Substitutions in a minibinder against a Burkholderia gladioli RES family NAD+ phosphorylase

A leucine sitting in a loop, right after a proline, is the landmark of this site: a greasy side chain in a stretch that also offers backbone groups for hydrogen bonding. The target is a RES family NAD+ phosphorylase from Burkholderia gladioli, possibly just one domain of it, and the binder is an 83-residue helical miniprotein. All structures and binding effects here are computed predictions, and none comes from a lab measurement.

Target sequence: MGLDSRAPCTSGAQYSGELYRYTMPEYAEGTWNLYQRNIDSNHRYSPPGVGAIYAGTTPQTSLAEVTSYEPLKGQVLVTKNFVINNVLDLTNPAARQALGVTVDQLTQPSHGGAAYDTTQAISTWAREQGYHAILAPSAQLQGGVNLISFKPLGR

Starting binder: DLEKLIKDYRKNPPDDEEEMMKFFTKFAREVVQYLGSNKEKLKKIKDPVKKFIKELKGNEKFKDFIEDQEQVLDLLDKWLDEL

Computed backbone of the complex, before any changes:
Amino acid sequence: MGLDSRAPCTSGAQYSGELYRYTMPEYAEGTWNLYQRNIDSNHRYSPPGVGAIYAGTTPQTSLAEVTSYEPLKGQVLVTKNFVINNVLDLTNPAARQALGVTVDQLTQPSHGGAAYDTTQAISTWAREQGYHAILAPSAQLQGGVNLISFKPLGR
Amino acid sequence: DLEKLIKDYRKNPPDDEEEMMKFFTKFAREVVQYLGSNKEKLKKIKDPVKKFIKELKGNEKFKDFIEDQEQVLDLLDKWLDEL
């Protein structure tokens, strides 16, 4: 782990814009909330027990993400505009350099359970520093960007 | 390879909805991957790909499945137009 716990500012960046998720129509109304199944799951930026909401910053990114995990069976694109403060922006090379991580480390394919060690360590550290969200390169689309919110975005 | 995927579909169309679903998911993903990392090649084959999208929209054998995918097909077509 190459994280330097003394390095980054806790004030973070701001994300202002639309976020996109593909979901089945029956889940569309609540897609911006954090549910127990999200909390229990093991994902790239959220180990079991903490949860996060994952969204693409473009509809293309969201489609690449959903098609990597499941077949298209009638999902719809849900979009909403947000202003999210205190964002750790891992698309910023200076932020990656300060943390000692590369894009390759952030976008490793899931393989044998260890692929998320670096990204989950970053997420754990970011939560401890008071960040509310991460902007990160997508593992599923070159040039794509996801927002990973540690907080519910609904209501 | 997007062109190969289209060619293979035409030569051996899916037999059932599960095969059609797998094909469609792969097709949609390939278009998006080209948009991300192979945009110049996608520009060169834009017209054949748009023609194929129209062909999929007219698929009578899997009409209900295609109807469920109308939004995705419209988005892919729109993104091709933006090239």

That leucine is target L72, in the loop running from E70 to Q75. The site also includes a target helix bearing P59, Q60, L63, A64, T67 and S68, strand residues Y22, V76 and L77, and another loop with Q140, L141 and Q142. The binder meets this surface with its helices 2 and 4. Substitutions are always in the binder, and each trial is built on and compared with the best design so far, which I call the reference.

1. F24Y vs. the reference: a large predicted advantage to the reference. Binder F24, in helix 2, rests against target L72, and with tyrosine there the complex can't be modelled reliably. The only addition is a hydroxyl, so my inference is that this polar group lands somewhere it has no hydrogen-bonding partner, either at the interface or within the binder.

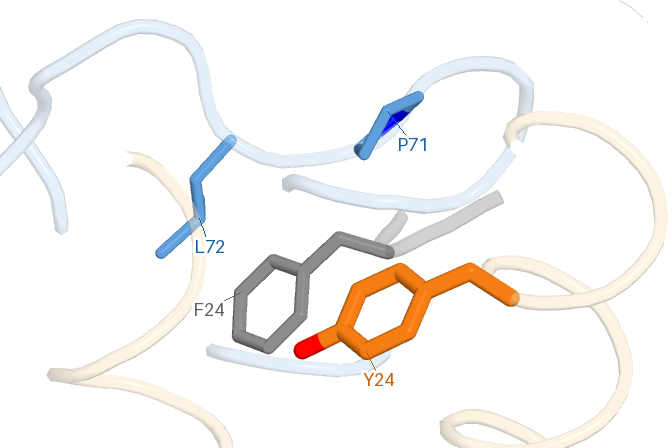
F24Y near target P71 and L72, with the old side chain gray, the new one orange and target residues blue. Dashes in these pictures mark polar contacts in a single prediction; the text goes by what most predictions agree on, which may be fewer bonds.

2. In terms of predicted binding, T25Y/F65Y is a big step backward from the reference. Binder T25, in helix 2, nestles against target T67 and P71 and hydrogen bonds to the L72 backbone, while binder F65, in helix 4, only grazes L72. The variant has no dependable docking position. A ring replacing a snug threonine is the obvious suspect, but this pair can't separate the two effects.

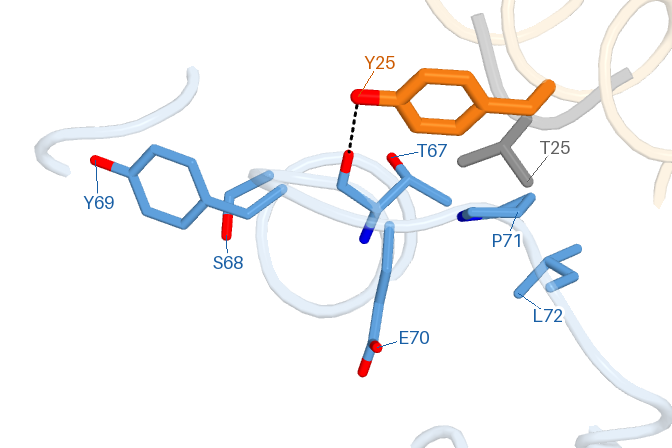
T25Y beside the target stretch from T67 to L72.

3. The G36N mutant is predicted to bind much less avidly than the reference. Binder G36, in helix 2, lies in faint contact with target L141 and Q142, and the asparagine version finds no convincing fit. Glycine probably lets the helix approach this loop more closely than a residue with a side chain can.

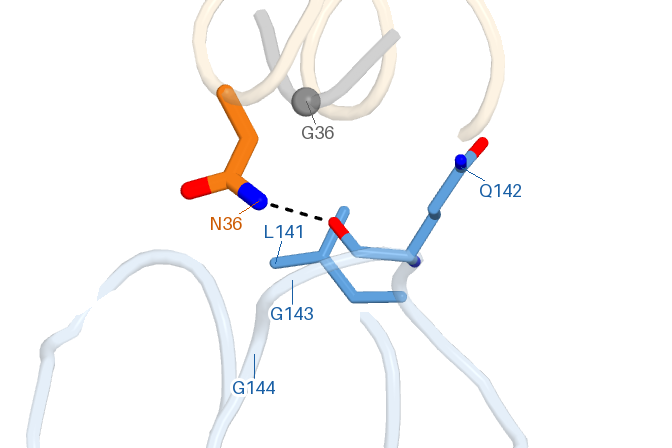
G36N next to target L141, Q142, G143 and G144.

4. If I had to sum up the prediction for V32K in a word, it'd be worse, and by a lot. Binder V32, in helix 2, sits among target Q60, L63, A64 and L141, a mostly hydrophobic cluster. With lysine, the placement of the binder becomes uncertain. Pushing a long, charged side chain into that cluster likely costs both the fit and the charge's contact with water.

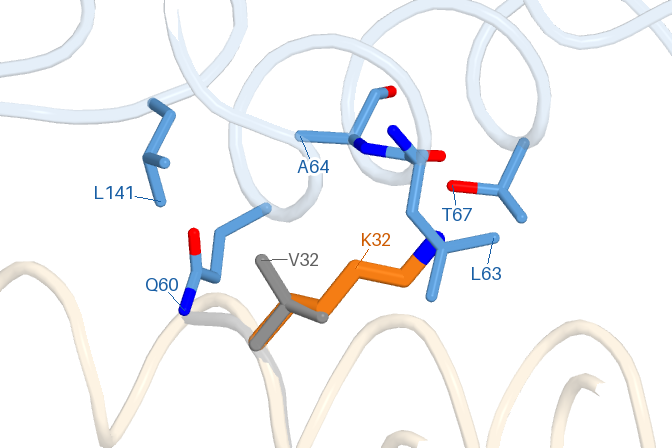
V32K, overlaid on the earlier design's pose, with target Q60, L63, A64, T67 and L141.

5. The computed verdict on T25M is strongly detrimental. The threonine's contacts with target T67, P71 and the L72 backbone give way to a complex with no trustworthy arrangement. This time position 25 changes alone. Methionine and tyrosine are both larger than threonine, and neither can put a hydroxyl in the same place, so the spot seems to need a short hydrogen-bonding side chain.

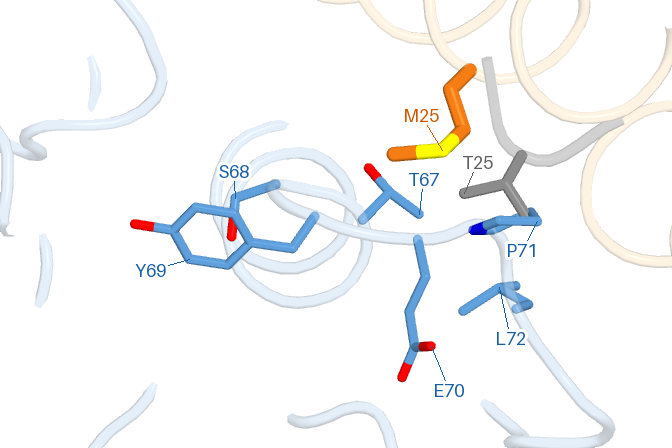
T25M with target T67, S68, Y69, E70, P71 and L72.

6. The M21A variant is a keeper, predicted to bind the target better. Binder M21, in helix 2, leans on target P71 and K73, whereas alanine merely brushes L72. The contacts don't explain a gain, since there is less touching afterward; perhaps the long methionine hinders the loop's seating. M21A joins the reference.

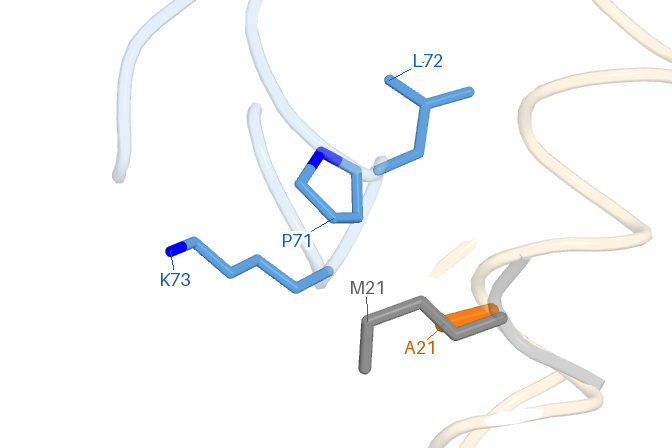
M21A beside target P71, L72 and K73.

7. G36P vs. the reference: the predicted advantage goes to the reference. Proline turns glycine's faint contacts with target L141 and Q142 into real packing against L141, but binder S37 loses its hold on Q142. The penalty is milder than with asparagine. Even this compact ring may shift the helix away from the loop, and proline also removes a backbone hydrogen-bond donor.

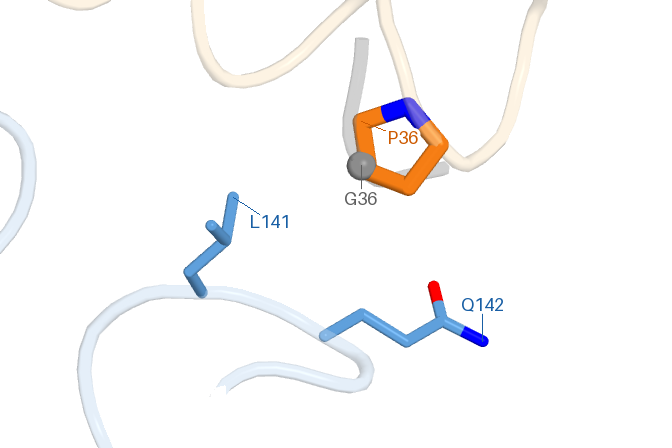
G36P facing target L141 and Q142.

8. As far as predicted binding goes, D68R/Q69N is an improvement over the reference. Both positions are in binder helix 4. D68 skims target G74, and R68 skims K73 and G74. Q69 has only slight contact with target L72, K73 and G74, but the shorter N69 hydrogen bonds to the G74 backbone, and binder V72 now settles against target L72. The new bond is an appealing explanation, though the two substitutions share the credit. Both are carried forward.

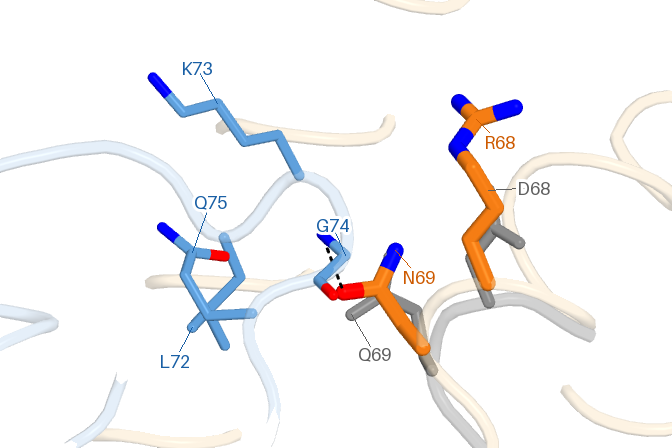
D68R/Q69N along target L72, K73, G74 and Q75.

9. The Y34M/K51D mutant is expected to bind about as well as the reference. Binder positions 34, in helix 2, and 51, in helix 3, make no persistent contact with the target before or after. That is presumably why losing a ring and reversing a charge matter so little. A tie leaves the reference unchanged, here and throughout.

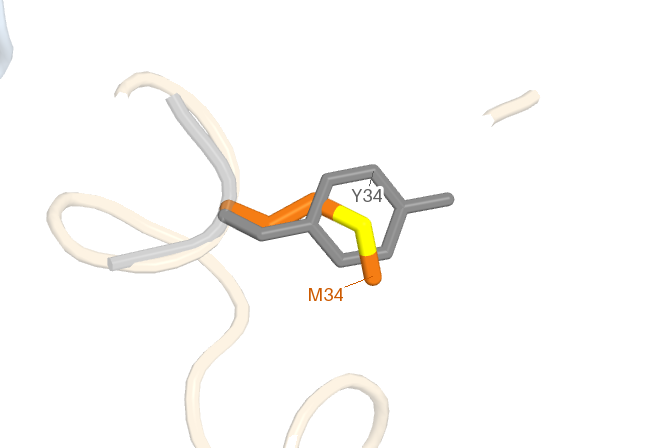
Y34M, with no target residue close enough to be drawn.

10. My one-word summary of the prediction for R29A is neutral. Binder R29, in helix 2, looks essential: it hydrogen bonds to target T67, Q140 and the A64 backbone, and lies against T67 and S68. Alanine keeps only a trace of contact with T67. The contacts don't account for the tie, although arginine's bonds may just repay the cost of ordering it and stripping off its water.

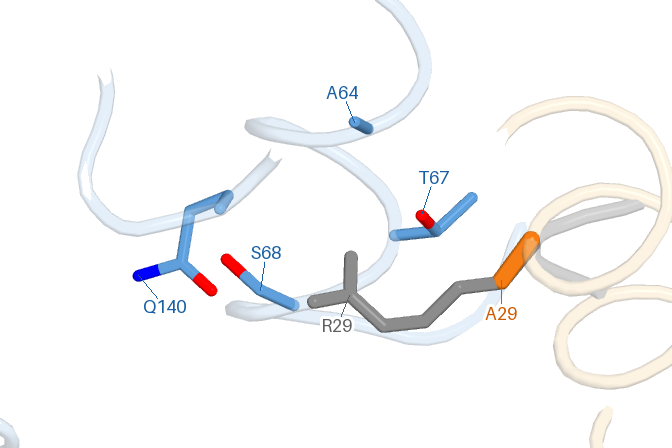
R29A with target A64, T67, S68 and Q140.

11. For A28E, the modelled verdict is highly detrimental. Binder A28, in helix 2, makes only glancing contact with target L72, yet glutamate leaves the binder without a well-defined position on the target. A light contact need not mean spare room. The carboxylate is probably forced into a tight, nonpolar space beside the leucine.

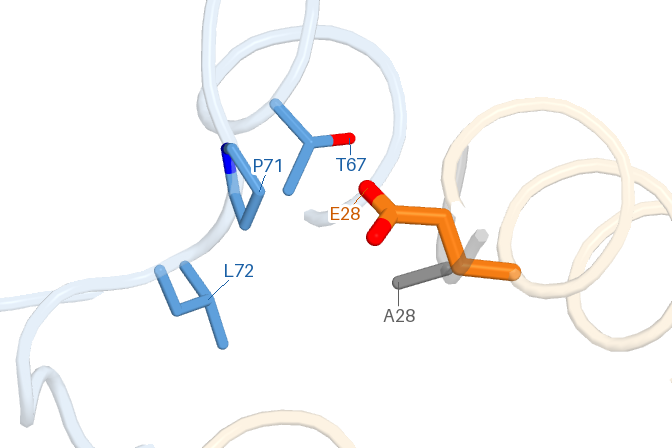
A28E near target T67, P71 and L72.

12. The S37A/K54N variant brings no predicted gain and no loss. Alanine at 37, in binder helix 2, lies against target Q142 just as serine does, which suggests that this contact doesn't need the hydroxyl. Binder position 54, in helix 3, stays clear of the target as either lysine or asparagine.

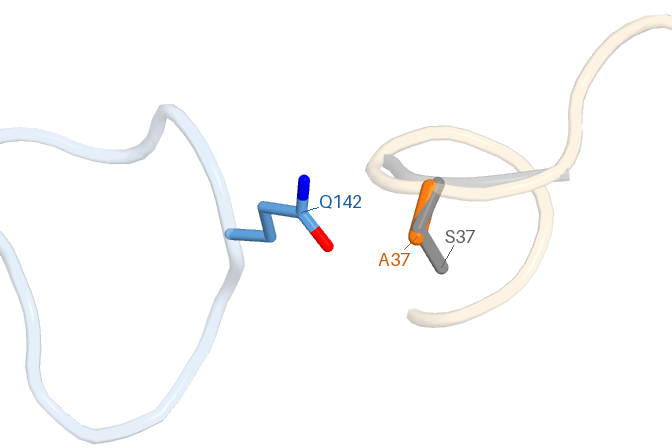
S37A next to target Q142.

13. A21R/G36K vs. the reference: the computed advantage is heavily with the reference. Binder A21 lightly touches target P71 and L72, and G36 lightly touches L141 and Q142. With long, positive side chains at both, no credible complex emerges. Either could be responsible, though the result agrees with the earlier signs that both positions prefer small residues.

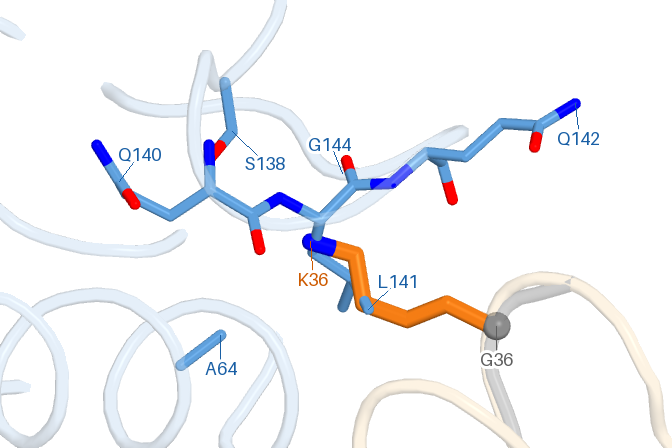
G36K, overlaid on the earlier design's pose, with target A64, S138, Q140, L141, Q142 and G144.

14. In terms of modelled binding, L75H is a step up from the reference. Binder L75, in helix 4, contacts target L77. Histidine keeps that contact and also reaches target Y22, both packing against it and hydrogen bonding to it, while binder V72 gains contacts with target Y22 and L63. A flat ring with polar nitrogens seems well matched to a tyrosine beside a leucine. L75H goes into the reference.

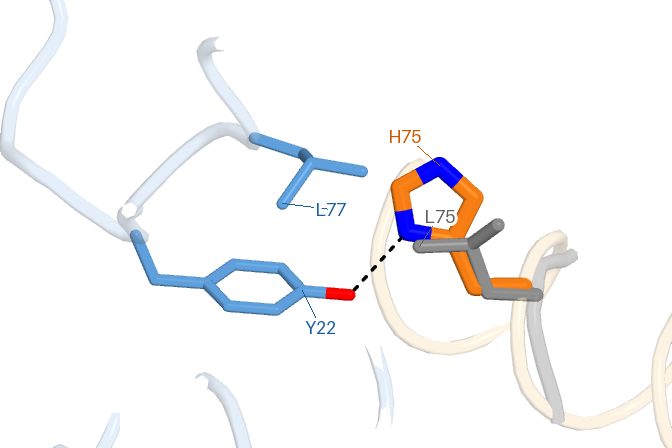
L75H with target Y22 and L77.

15. The R68Q mutant should, by prediction, bind much as the reference does. Arginine and glutamine at this helix 4 position both just skim target K73 and G74, so the positive charge appears dispensable. That points toward N69 as the source of the gain in trial 8, although removing the original aspartate could also have helped. R68 stays.

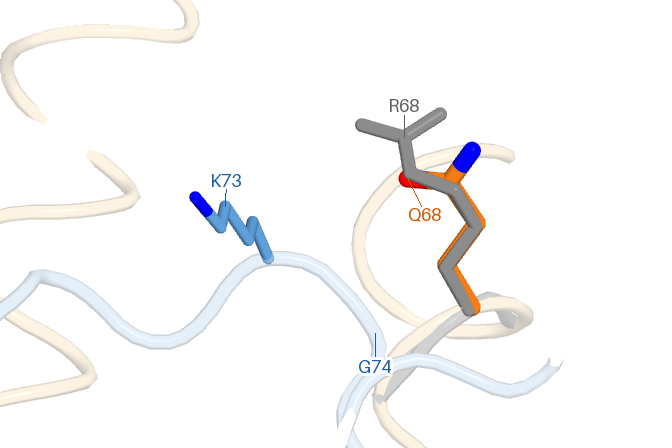
R68Q beside target K73 and G74.

16. In a word, the prediction for V72F is neutral. Binder V72, in helix 4, contacts target Y22 and L63, and phenylalanine extends this to target L72 and Q75. Binder T25 also gains packing with target L72, and binder N69 picks up K73 through packing and a backbone hydrogen bond. The extra contacts don't explain a tie; accommodating the ring may cost as much as it returns.

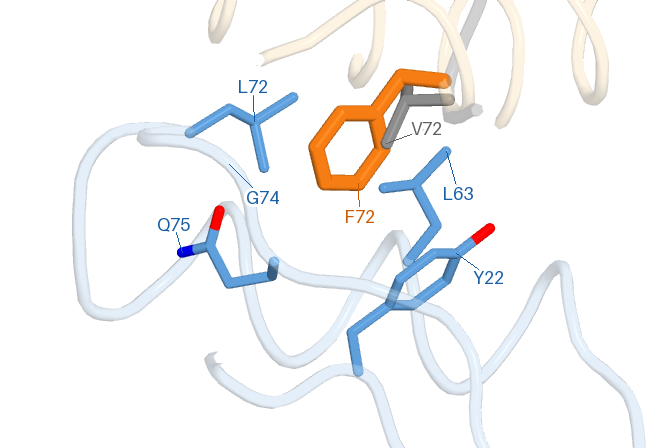
V72F among target Y22, L63, L72, G74 and Q75.

17. The computed verdict on F24W/Q33L is inconsequential. Tryptophan at 24 rests against target L72 as phenylalanine does. Leucine at 33, also in binder helix 2, gives up glutamine's hydrogen bond to the target Q140 backbone and only grazes Q140 and L141. The two effects could offset each other. Still, a larger ring fits at 24, which suggests that tyrosine's trouble is the position of its hydroxyl more than its bulk.

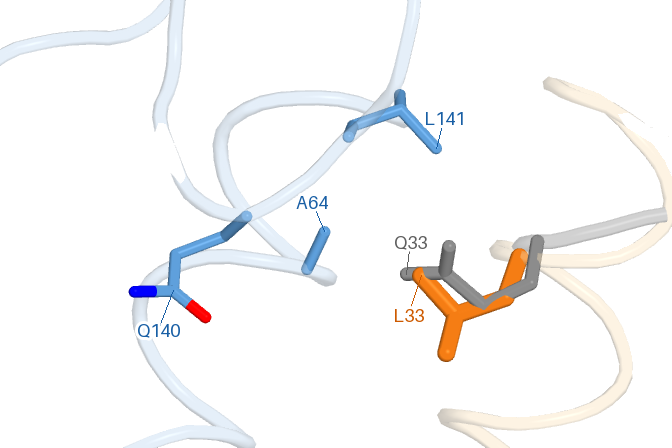
Q33L near target A64, Q140 and L141.

18. The R29Y/Q33V variant comes out with neither a predicted gain nor a loss. Tyrosine at 29 lies across target A64, T67 and S68 and keeps a hydrogen bond to Q140, but lacks arginine's bonds to A64 and T67. Valine at 33 drops the bond to the Q140 backbone and just brushes Q140 and L141. Along with trials 10 and 17, this suggests a forgiving polar edge of the interface.

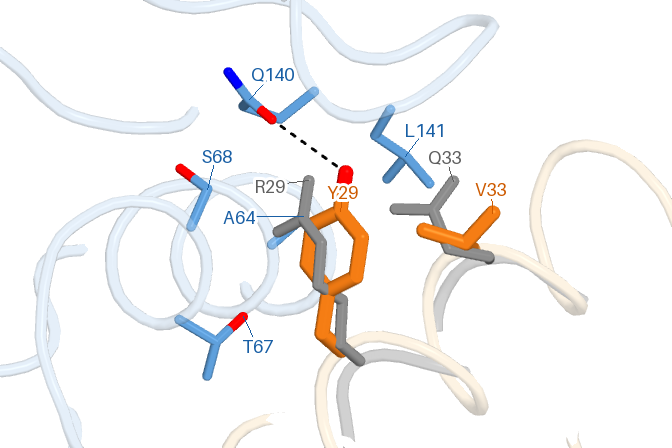
R29Y/Q33V with target A64, T67, S68, Q140 and L141.

19. A28P/L76K vs. the reference: the prediction favors the reference by a wide margin. Binder A28 has slight contact with target L63 and L72, and binder L76, in helix 4, with L63. The variant can't be placed on the target with any certainty. Proline may distort helix 2, and lysine may bring a charge into a hydrophobic region, but the pair doesn't tell us which matters.

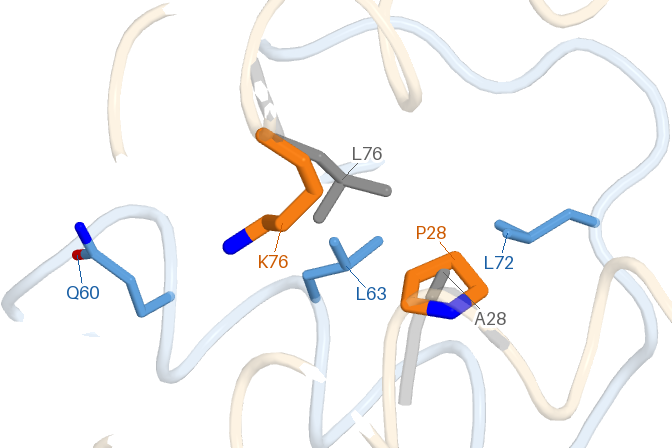
A28P/L76K, overlaid on the earlier design's pose, with target Q60, L63 and L72.

The best design overall is the one from trial 14, carrying M21A/D68R/Q69N/L75H. Its predicted binding is far better than that of the starting binder, and its interface is modelled with confidence.

Final binder: DLEKLIKDYRKNPPDDEEEMAKFFTKFAREVVQYLGSNKEKLKKIKDPVKKFIKELKGNEKFKDFIERNEQVLDHLDKWLDEL

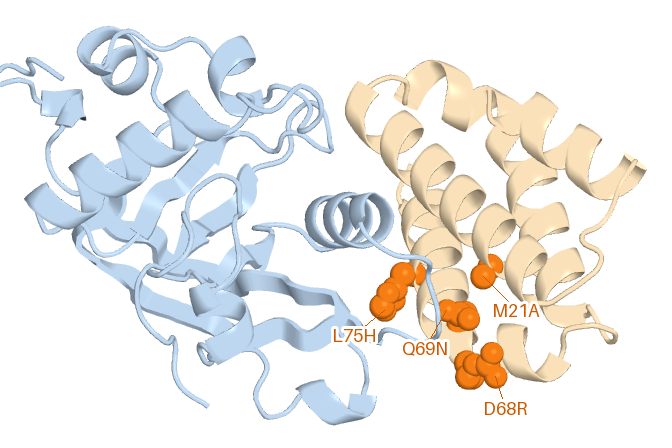
The whole final complex, with the target pale blue, the binder pale orange and the side chains that differ from the start as orange spheres.

So what does this target want? On binder helix 2, the predictions favor a hydrophobic aromatic at 24 against target L72, threonine at 25 to bond with that leucine's backbone, and valine at 32 among target Q60, L63 and L141. They also favor staying small where the helix passes close to the target, with alanine at 21 and 28 and glycine at 36.

On binder helix 4, they favor histidine at 75 for target Y22 and L77, a hydrophobic residue at 72 for target Y22 and L63, and probably asparagine at 69 for the target G74 backbone. Binder Q71 bonds to the target L77 backbone and binder W79 covers target P59, Q60 and L63, but neither is varied, so their importance is untested. Binder positions 29, 33, 37 and 68 look tolerant, despite the hydrogen bonds that R29 and Q33 make.

The predictions argue against tyrosine at 24, larger residues at 25, a side chain at 36, and charges at 28 or 32. Close fit around the target's leucines, with a few well-placed hydrogen bonds, appears to matter more than adding contacts wherever possible.